A nanobody against a bacterial CopG family transcriptional regulator

The target is a bacterial CopG family transcriptional regulator, with the sequence: MSDKRLGVIGIVVENRDAVPQVNQVLSNHASMIIGRMGLPYRQKDLAVIALIVDGNTDELGALTGKLGNISGVTVKSALTKGS

The starting nanobody, numbered sequentially like the target, is: QVQLQESGGGLVAAGGSLRLSCAASGNVSSIKLSGWYRQAPGKERELVASITRDGRTGYADSVKGRFTISRDNAKNTVYLAMASLKPEDTAVYYCAAAPIPNLNWQNWDEDDVDYWGQGTQVTVSS

Predicted complex (target, then binder):
Amino acid sequence: MSDKRLGVIGIVVENRDAVPQVNQVLSNHASMIIGRMGLPYRQKDLAVIALIVDGNTDELGALTGKLGNISGVTVKSALTKGS
Amino acid sequence: QVQLQESGGGLVAAGGSLRLSCAASGNVSSIKLSGWYRQAPGKERELVASITRDGRTGYADSVKGRFTISRDNAKNTVYLAMASLKPEDTAVYYCAAAPIPNLNWQNWDEDDVDYWGQGTQVTVSS
Repeated sequence: MSDKRLGVIGIVVENRDAVPQVNQVLSNHASMIIGRMGLPYRQKDLAVIALIVDGNTDELGALTGKLGNISGVTVKSALTKGS
Repeated sequence: QVQLQESGGGLVAAGGSLRLSCAASGNVSSIKLSGWYRQAPGKERELVASITRDGRTGYADSVKGRFTISRDNAKNTVYLAMASLKPEDTAVYYCAAAPIPNLNWQNWDEDDVDYWGQGTQVTVSS
């Protein structure tokens, strides 16, 4: 219980060719994602995704790590503090 | 894995009605957002209607008051009831679904769609 974190994860995709790979990662972690908002930023090669998440630190680390390993993807989080 | 199959399309006179069905199979319990998109010849695909797992709905301005989206959880089927049809409603209609609740469900971007049906043609004659 004290290991659970609620918060937001922001994702910027600077190469839209990566969007399907990003979506697959998100789908594989869907159980801890309470909500999602995606905005395609125009035409060029950008997408912005915001997630509301509720998960333990291992799950959140796995999600952010997998996303950050995708070329062209930047991930930042703001999470509640433990305990 | 989710598979979606549309049915109910066809030819109808202007002012008429149709009901589209989208049957889901596979891991259907994972679906959190469903909806309908349409694509007219030479145009981009556009969101028509969406429905969340808890029953909240959204509609494109062009169809508000004429179209109704609904869901039958026992049959794992989403419906689009279309009334007062106009020639500009002529399009291929696609069922869409995703396993993640989308906070922008009223303006659900197609890039956030995980599963698509094959499409069903609706033609409205004048």

Every structure and every effect on binding described here is computed rather than measured.

The first variant carries P101D in the binder's CDR3. The starting design cannot be placed reliably on the target, so the proline has no known partners. As a result of P101D, predicted affinity decreases, and the edit is dropped. The placement remains uncertain, so contacts offer no explanation.

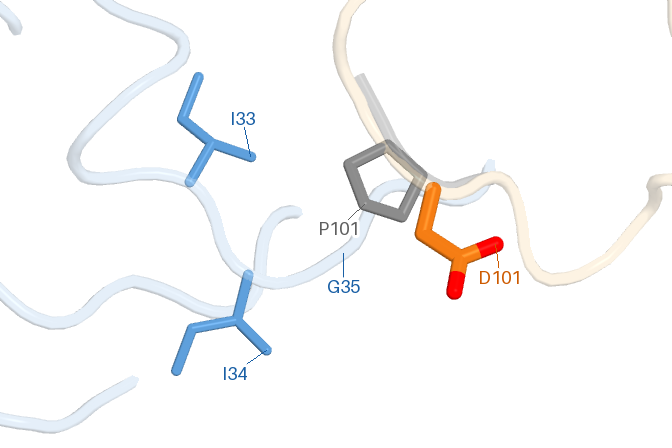
P101D near target I33, I34 and G35, with the old side chain gray, the new one orange and the target's residues blue. The close-ups each come from a single predicted structure, whose polar contacts are dashed; the text goes by what most predictions agree on, which may be fewer bonds.

I100V shortens the neighboring CDR3 isoleucine, whose partners are equally uncertain. Following the edit, the complex shows about the same predicted binding, and the starting design remains the parent sequence. Valine is also branched and hydrophobic, which may make it an adequate substitute.

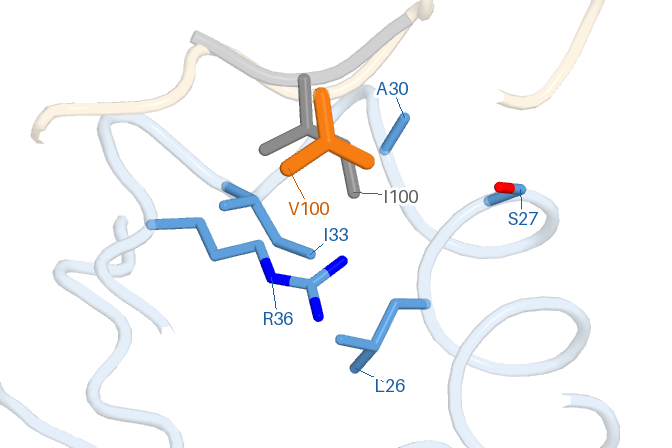
I100V with target L26, A30 and I33.

L103Q replaces a CDR3 leucine, again without established contacts, with a polar amide. The modelled effect is to weaken binding, and leucine stays. No dependable pose emerges, so a need for hydrophobicity here is only a conjecture.

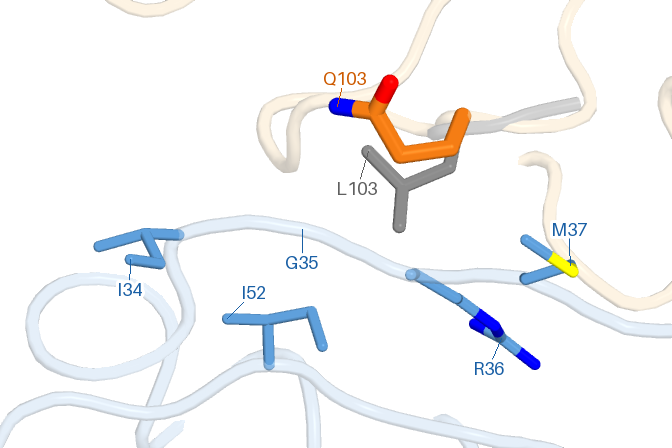
L103Q with target G35, R36 and M37.

P101G returns to the proline and removes its ring. With this edit, binding is expected to go down, and the parent sequence stands. The pose is still unresolved, but both aspartate and glycine free a backbone that proline restrains, so the loop may benefit from stiffness.

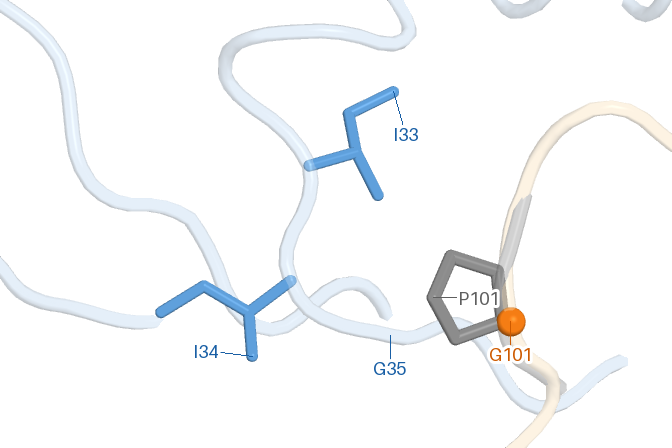
P101G with target I33, I34 and G35.

D114F exchanges an acid late in CDR3, with no assignable partners, for an aromatic ring. As a result, predicted affinity increases, and the variant becomes the parent sequence. The binder now takes a defined position, with F114 against N23, L26 and S27 on a target helix and R36 on a target strand. A broad nonpolar side chain spanning the two probably helps settle the loop.

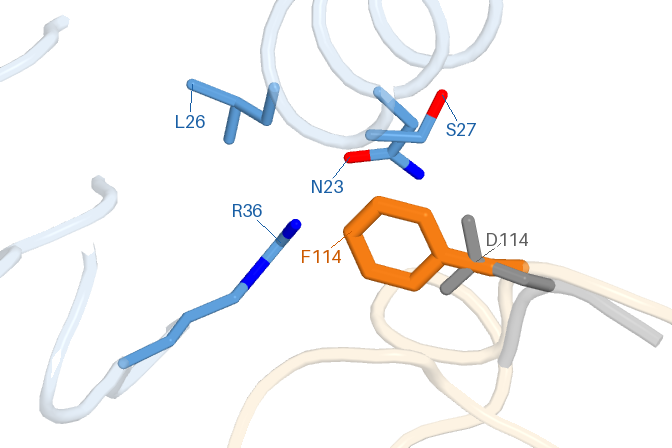
D114F with target N23, L26, S27 and R36.

D111W alters a CDR3 aspartate that forms salt bridges with target R16 and R42 and a backbone hydrogen bond to target N23. Following D111W, the complex shows essentially unchanged computed binding, and the edit is not kept. Tryptophan retains the bond to N23 and rests against the target's R16, V19 and A47. The added packing seems to offset the lost charge pairs.

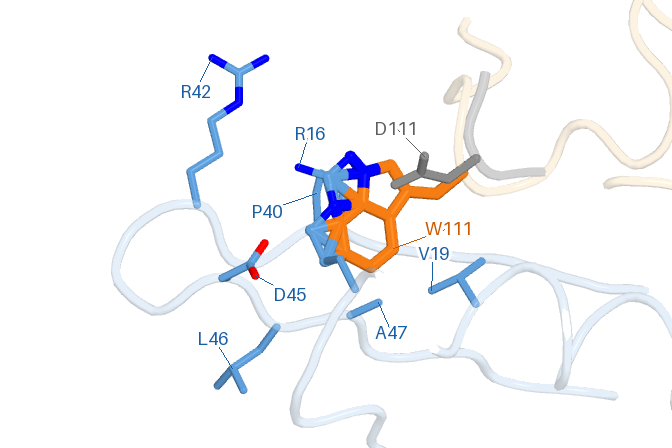
D111W with target R16, V19, R42 and A47.

D109H changes another CDR3 aspartate, which lies against target P40 and pairs with target R42. The edit leaves predicted binding about as it is, and the parent sequence is retained. Histidine still touches P40 but makes no salt bridge, suggesting that this charge pair contributes little overall.

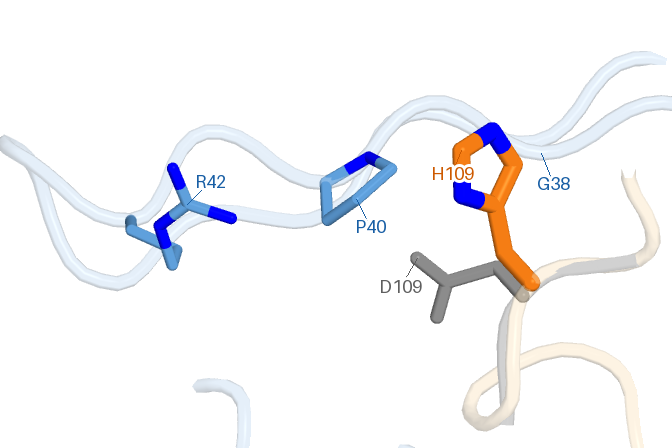
D109H with target P40 and R42.

I100E puts a charge on a binder position that now nestles against target L26, A30 and I33. If it is applied, binding is predicted to fall sharply, so isoleucine stays. The variant loses its defined placement altogether. These target side chains are nonpolar and would offer a carboxylate nothing in return for shedding its water, which fits the earlier tolerance of valine.

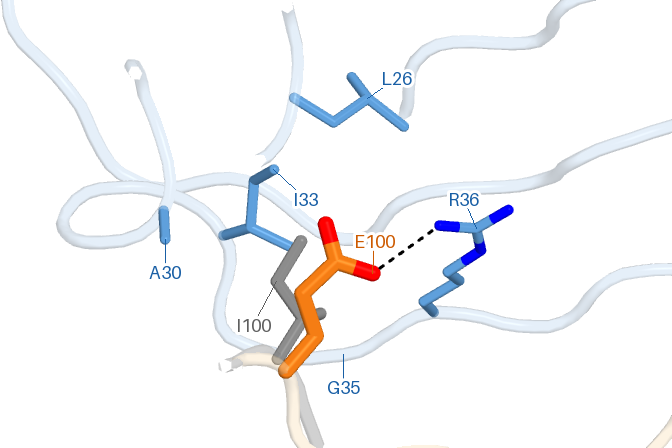
I100E with target L26, A30 and I33.

D111I revisits the aspartate that pairs with target R16 and R42 and bonds through its backbone to target N23. As a result of D111I, predicted affinity increases greatly, and this variant becomes the parent sequence. Isoleucine lies against the target's G38, L39 and P40 and makes a backbone hydrogen bond to R36. Elsewhere, binder N102 gains a hydrogen bond to the backbone of that same arginine. Since tryptophan also removed the charge and brought no gain, shape probably matters: a compact hydrophobic group may let the loop sit closer along the target strand.

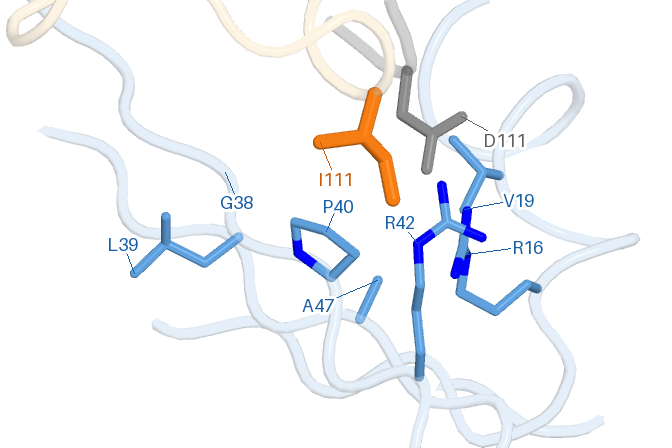
D111I with target G38, L39 and P40.

D112E lengthens a CDR3 aspartate that contacts target R36 and G38, forming a salt bridge with the former and a hydrogen bond to the backbone of the latter. Following the edit, the complex shows severely impaired binding in the model, and the parent sequence is unchanged. Glutamate keeps these interactions and also reaches target M37. However, binder N102 and I111 lose their hydrogen bonds to R36, and I111 leaves G38. The extra methylene apparently preserves the acid's own contacts by displacing its neighbors.

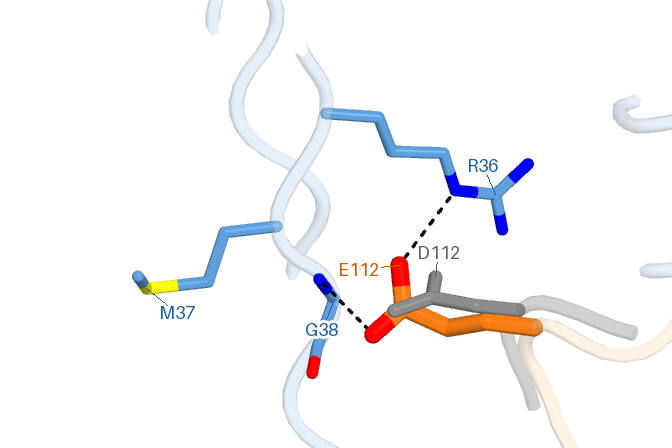
D112E with target R36, M37 and G38.

N102S shortens the CDR3 asparagine that hydrogen bonds to the backbone of target R36. Its predicted effect is to weaken binding, and it is set aside. Serine only grazes R36. Its hydroxyl can form hydrogen bonds, but probably cannot reach as far as the amide does.

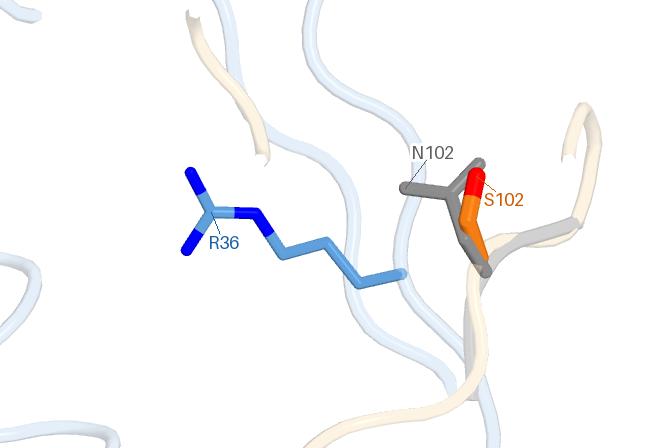
N102S with target R36.

F114D restores the original aspartate in place of the ring that rests on target N23, L26, S27 and R36. With F114D applied, binding is expected to go up, and the variant becomes the parent sequence. D114 hydrogen bonds to target S27 and forms a salt bridge with target R36. Binder P99 comes against target A30, and the backbone hydrogen bond to R36 passes from binder I111 to D112. The preference at position 114 thus reverses with its context. Phenylalanine may have steadied an unsettled loop, whereas a loop seated by I111 can profit from precisely placed polar contacts.

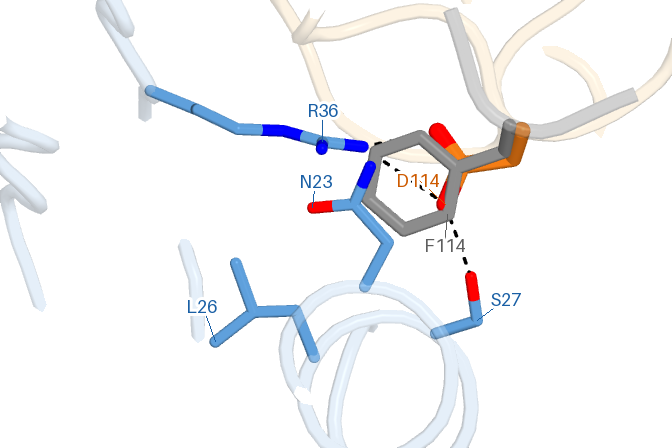
F114D with target N23, L26, S27 and R36.

D112E is next applied to this new parent sequence. Here the aspartate lies against target R36 and G38, engages R36 through both a backbone hydrogen bond and a salt bridge, and bonds to the backbone of G38. As a result of the edit, computed affinity decreases steeply, and aspartate stays. Glutamate keeps the backbone bond to R36 and bonds to the main chain of target M37 and G38, but the salt bridge disappears. Binder N102 again loses its hydrogen bond, which suggests that in either background the longer acid disturbs the arrangement around R36.

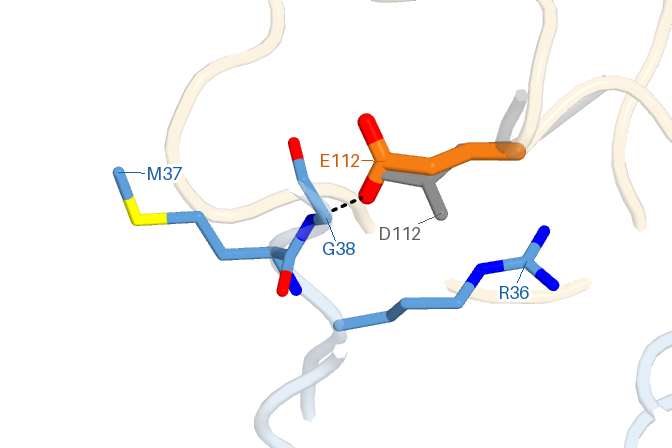
D112E in the new parent sequence, with target R36, M37 and G38.

D114A removes the binder carboxylate that bonds to target S27 and pairs with target R36. Following D114A, the complex shows poorer predicted binding, and the edit is discarded. Alanine merely brushes S27, and the backbone bond to R36 shifts from binder D112 back to I111. The benefit of F114D therefore seems to come from the acid's own interactions, beyond any relief from the bulk of the ring.

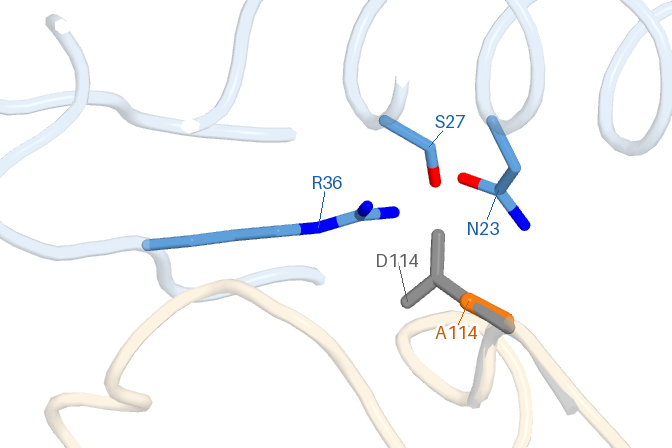
D114A with target S27 and R36.

L33F enlarges a leucine in the binder's CDR1 that has no persistent contact with the target. What it does to modelled binding is weaken it greatly, so leucine is retained. Phenylalanine makes no lasting contact either, and the only addition is between binder I100 and target G35. The contacts do not explain the loss, though the ring might disturb how CDR3 is supported.

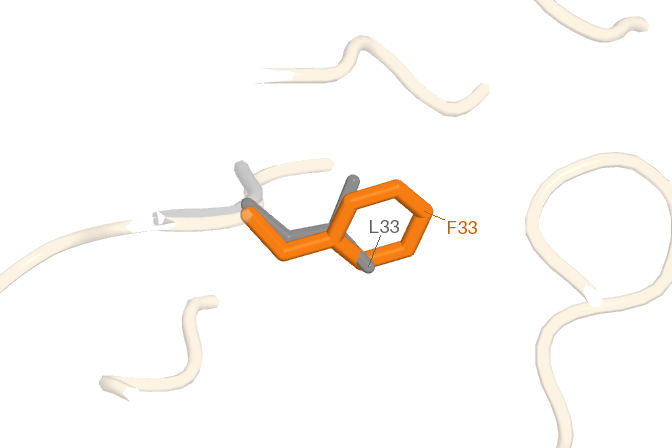
L33F, with no target residue close enough to be drawn.

N102E substitutes a longer, charged side chain for the binder amide that bonds to the backbone of target R36. If this edit is applied, binding is predicted to drop sharply, and it is not adopted. Glutamate lies against R36 and forms a salt bridge with it, but the hydrogen bond to its backbone is gone. Taken with the serine variant, this suggests that the position needs asparagine's reach and hydrogen bonding, which a new charge pair cannot replace.

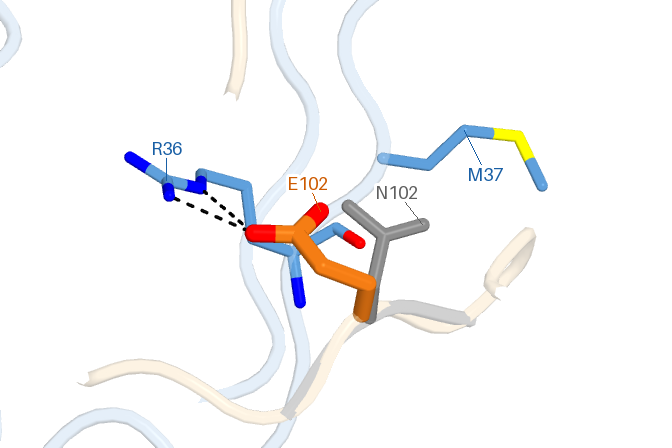
N102E with target R36 and M37.

The best design overall is the parent sequence established by F114D, which differs from the start only by D111I: QVQLQESGGGLVAAGGSLRLSCAASGNVSSIKLSGWYRQAPGKERELVASITRDGRTGYADSVKGRFTISRDNAKNTVYLAMASLKPEDTAVYYCAAAPIPNLNWQNWDEIDVDYWGQGTQVTVSS

It is predicted to bind far better than the starting design, with an interface modelled at moderate confidence.

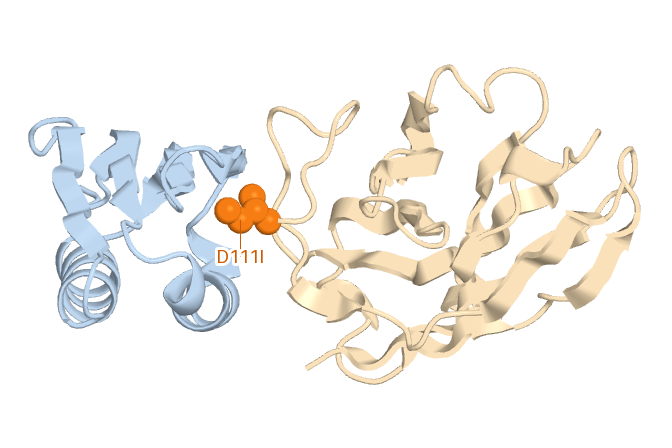
The whole final complex, with the target pale blue, the binder pale orange and the side chain that differs from the start shown as orange spheres.

The predictions favor a binder whose CDR3 lies along the target strand around R36 and covers the adjoining helical surface. Binder P101 and L103 pair their backbones with that of R36 while touching target I34 and M37, respectively, and proline and leucine are preferred to the substitutes tried. Position 100 needs a branched hydrophobic side chain for target L26, A30 and I33. Position 111 does best with isoleucine, which in the final model sits against target R16, V19 and G38.

The favored polar groups are specific in length: asparagine at 102 for the backbone of target R36, aspartate at 112 for R36 and G38, and, once I111 is present, aspartate at 114 for S27 and R36. The models argue against a charge at 100, glutamate at 102 or 112, and phenylalanine at binder position 33. Salt bridges to target R16 and R42 appear dispensable, and even one to R36 is a poor trade when it costs a hydrogen bond to that residue's backbone.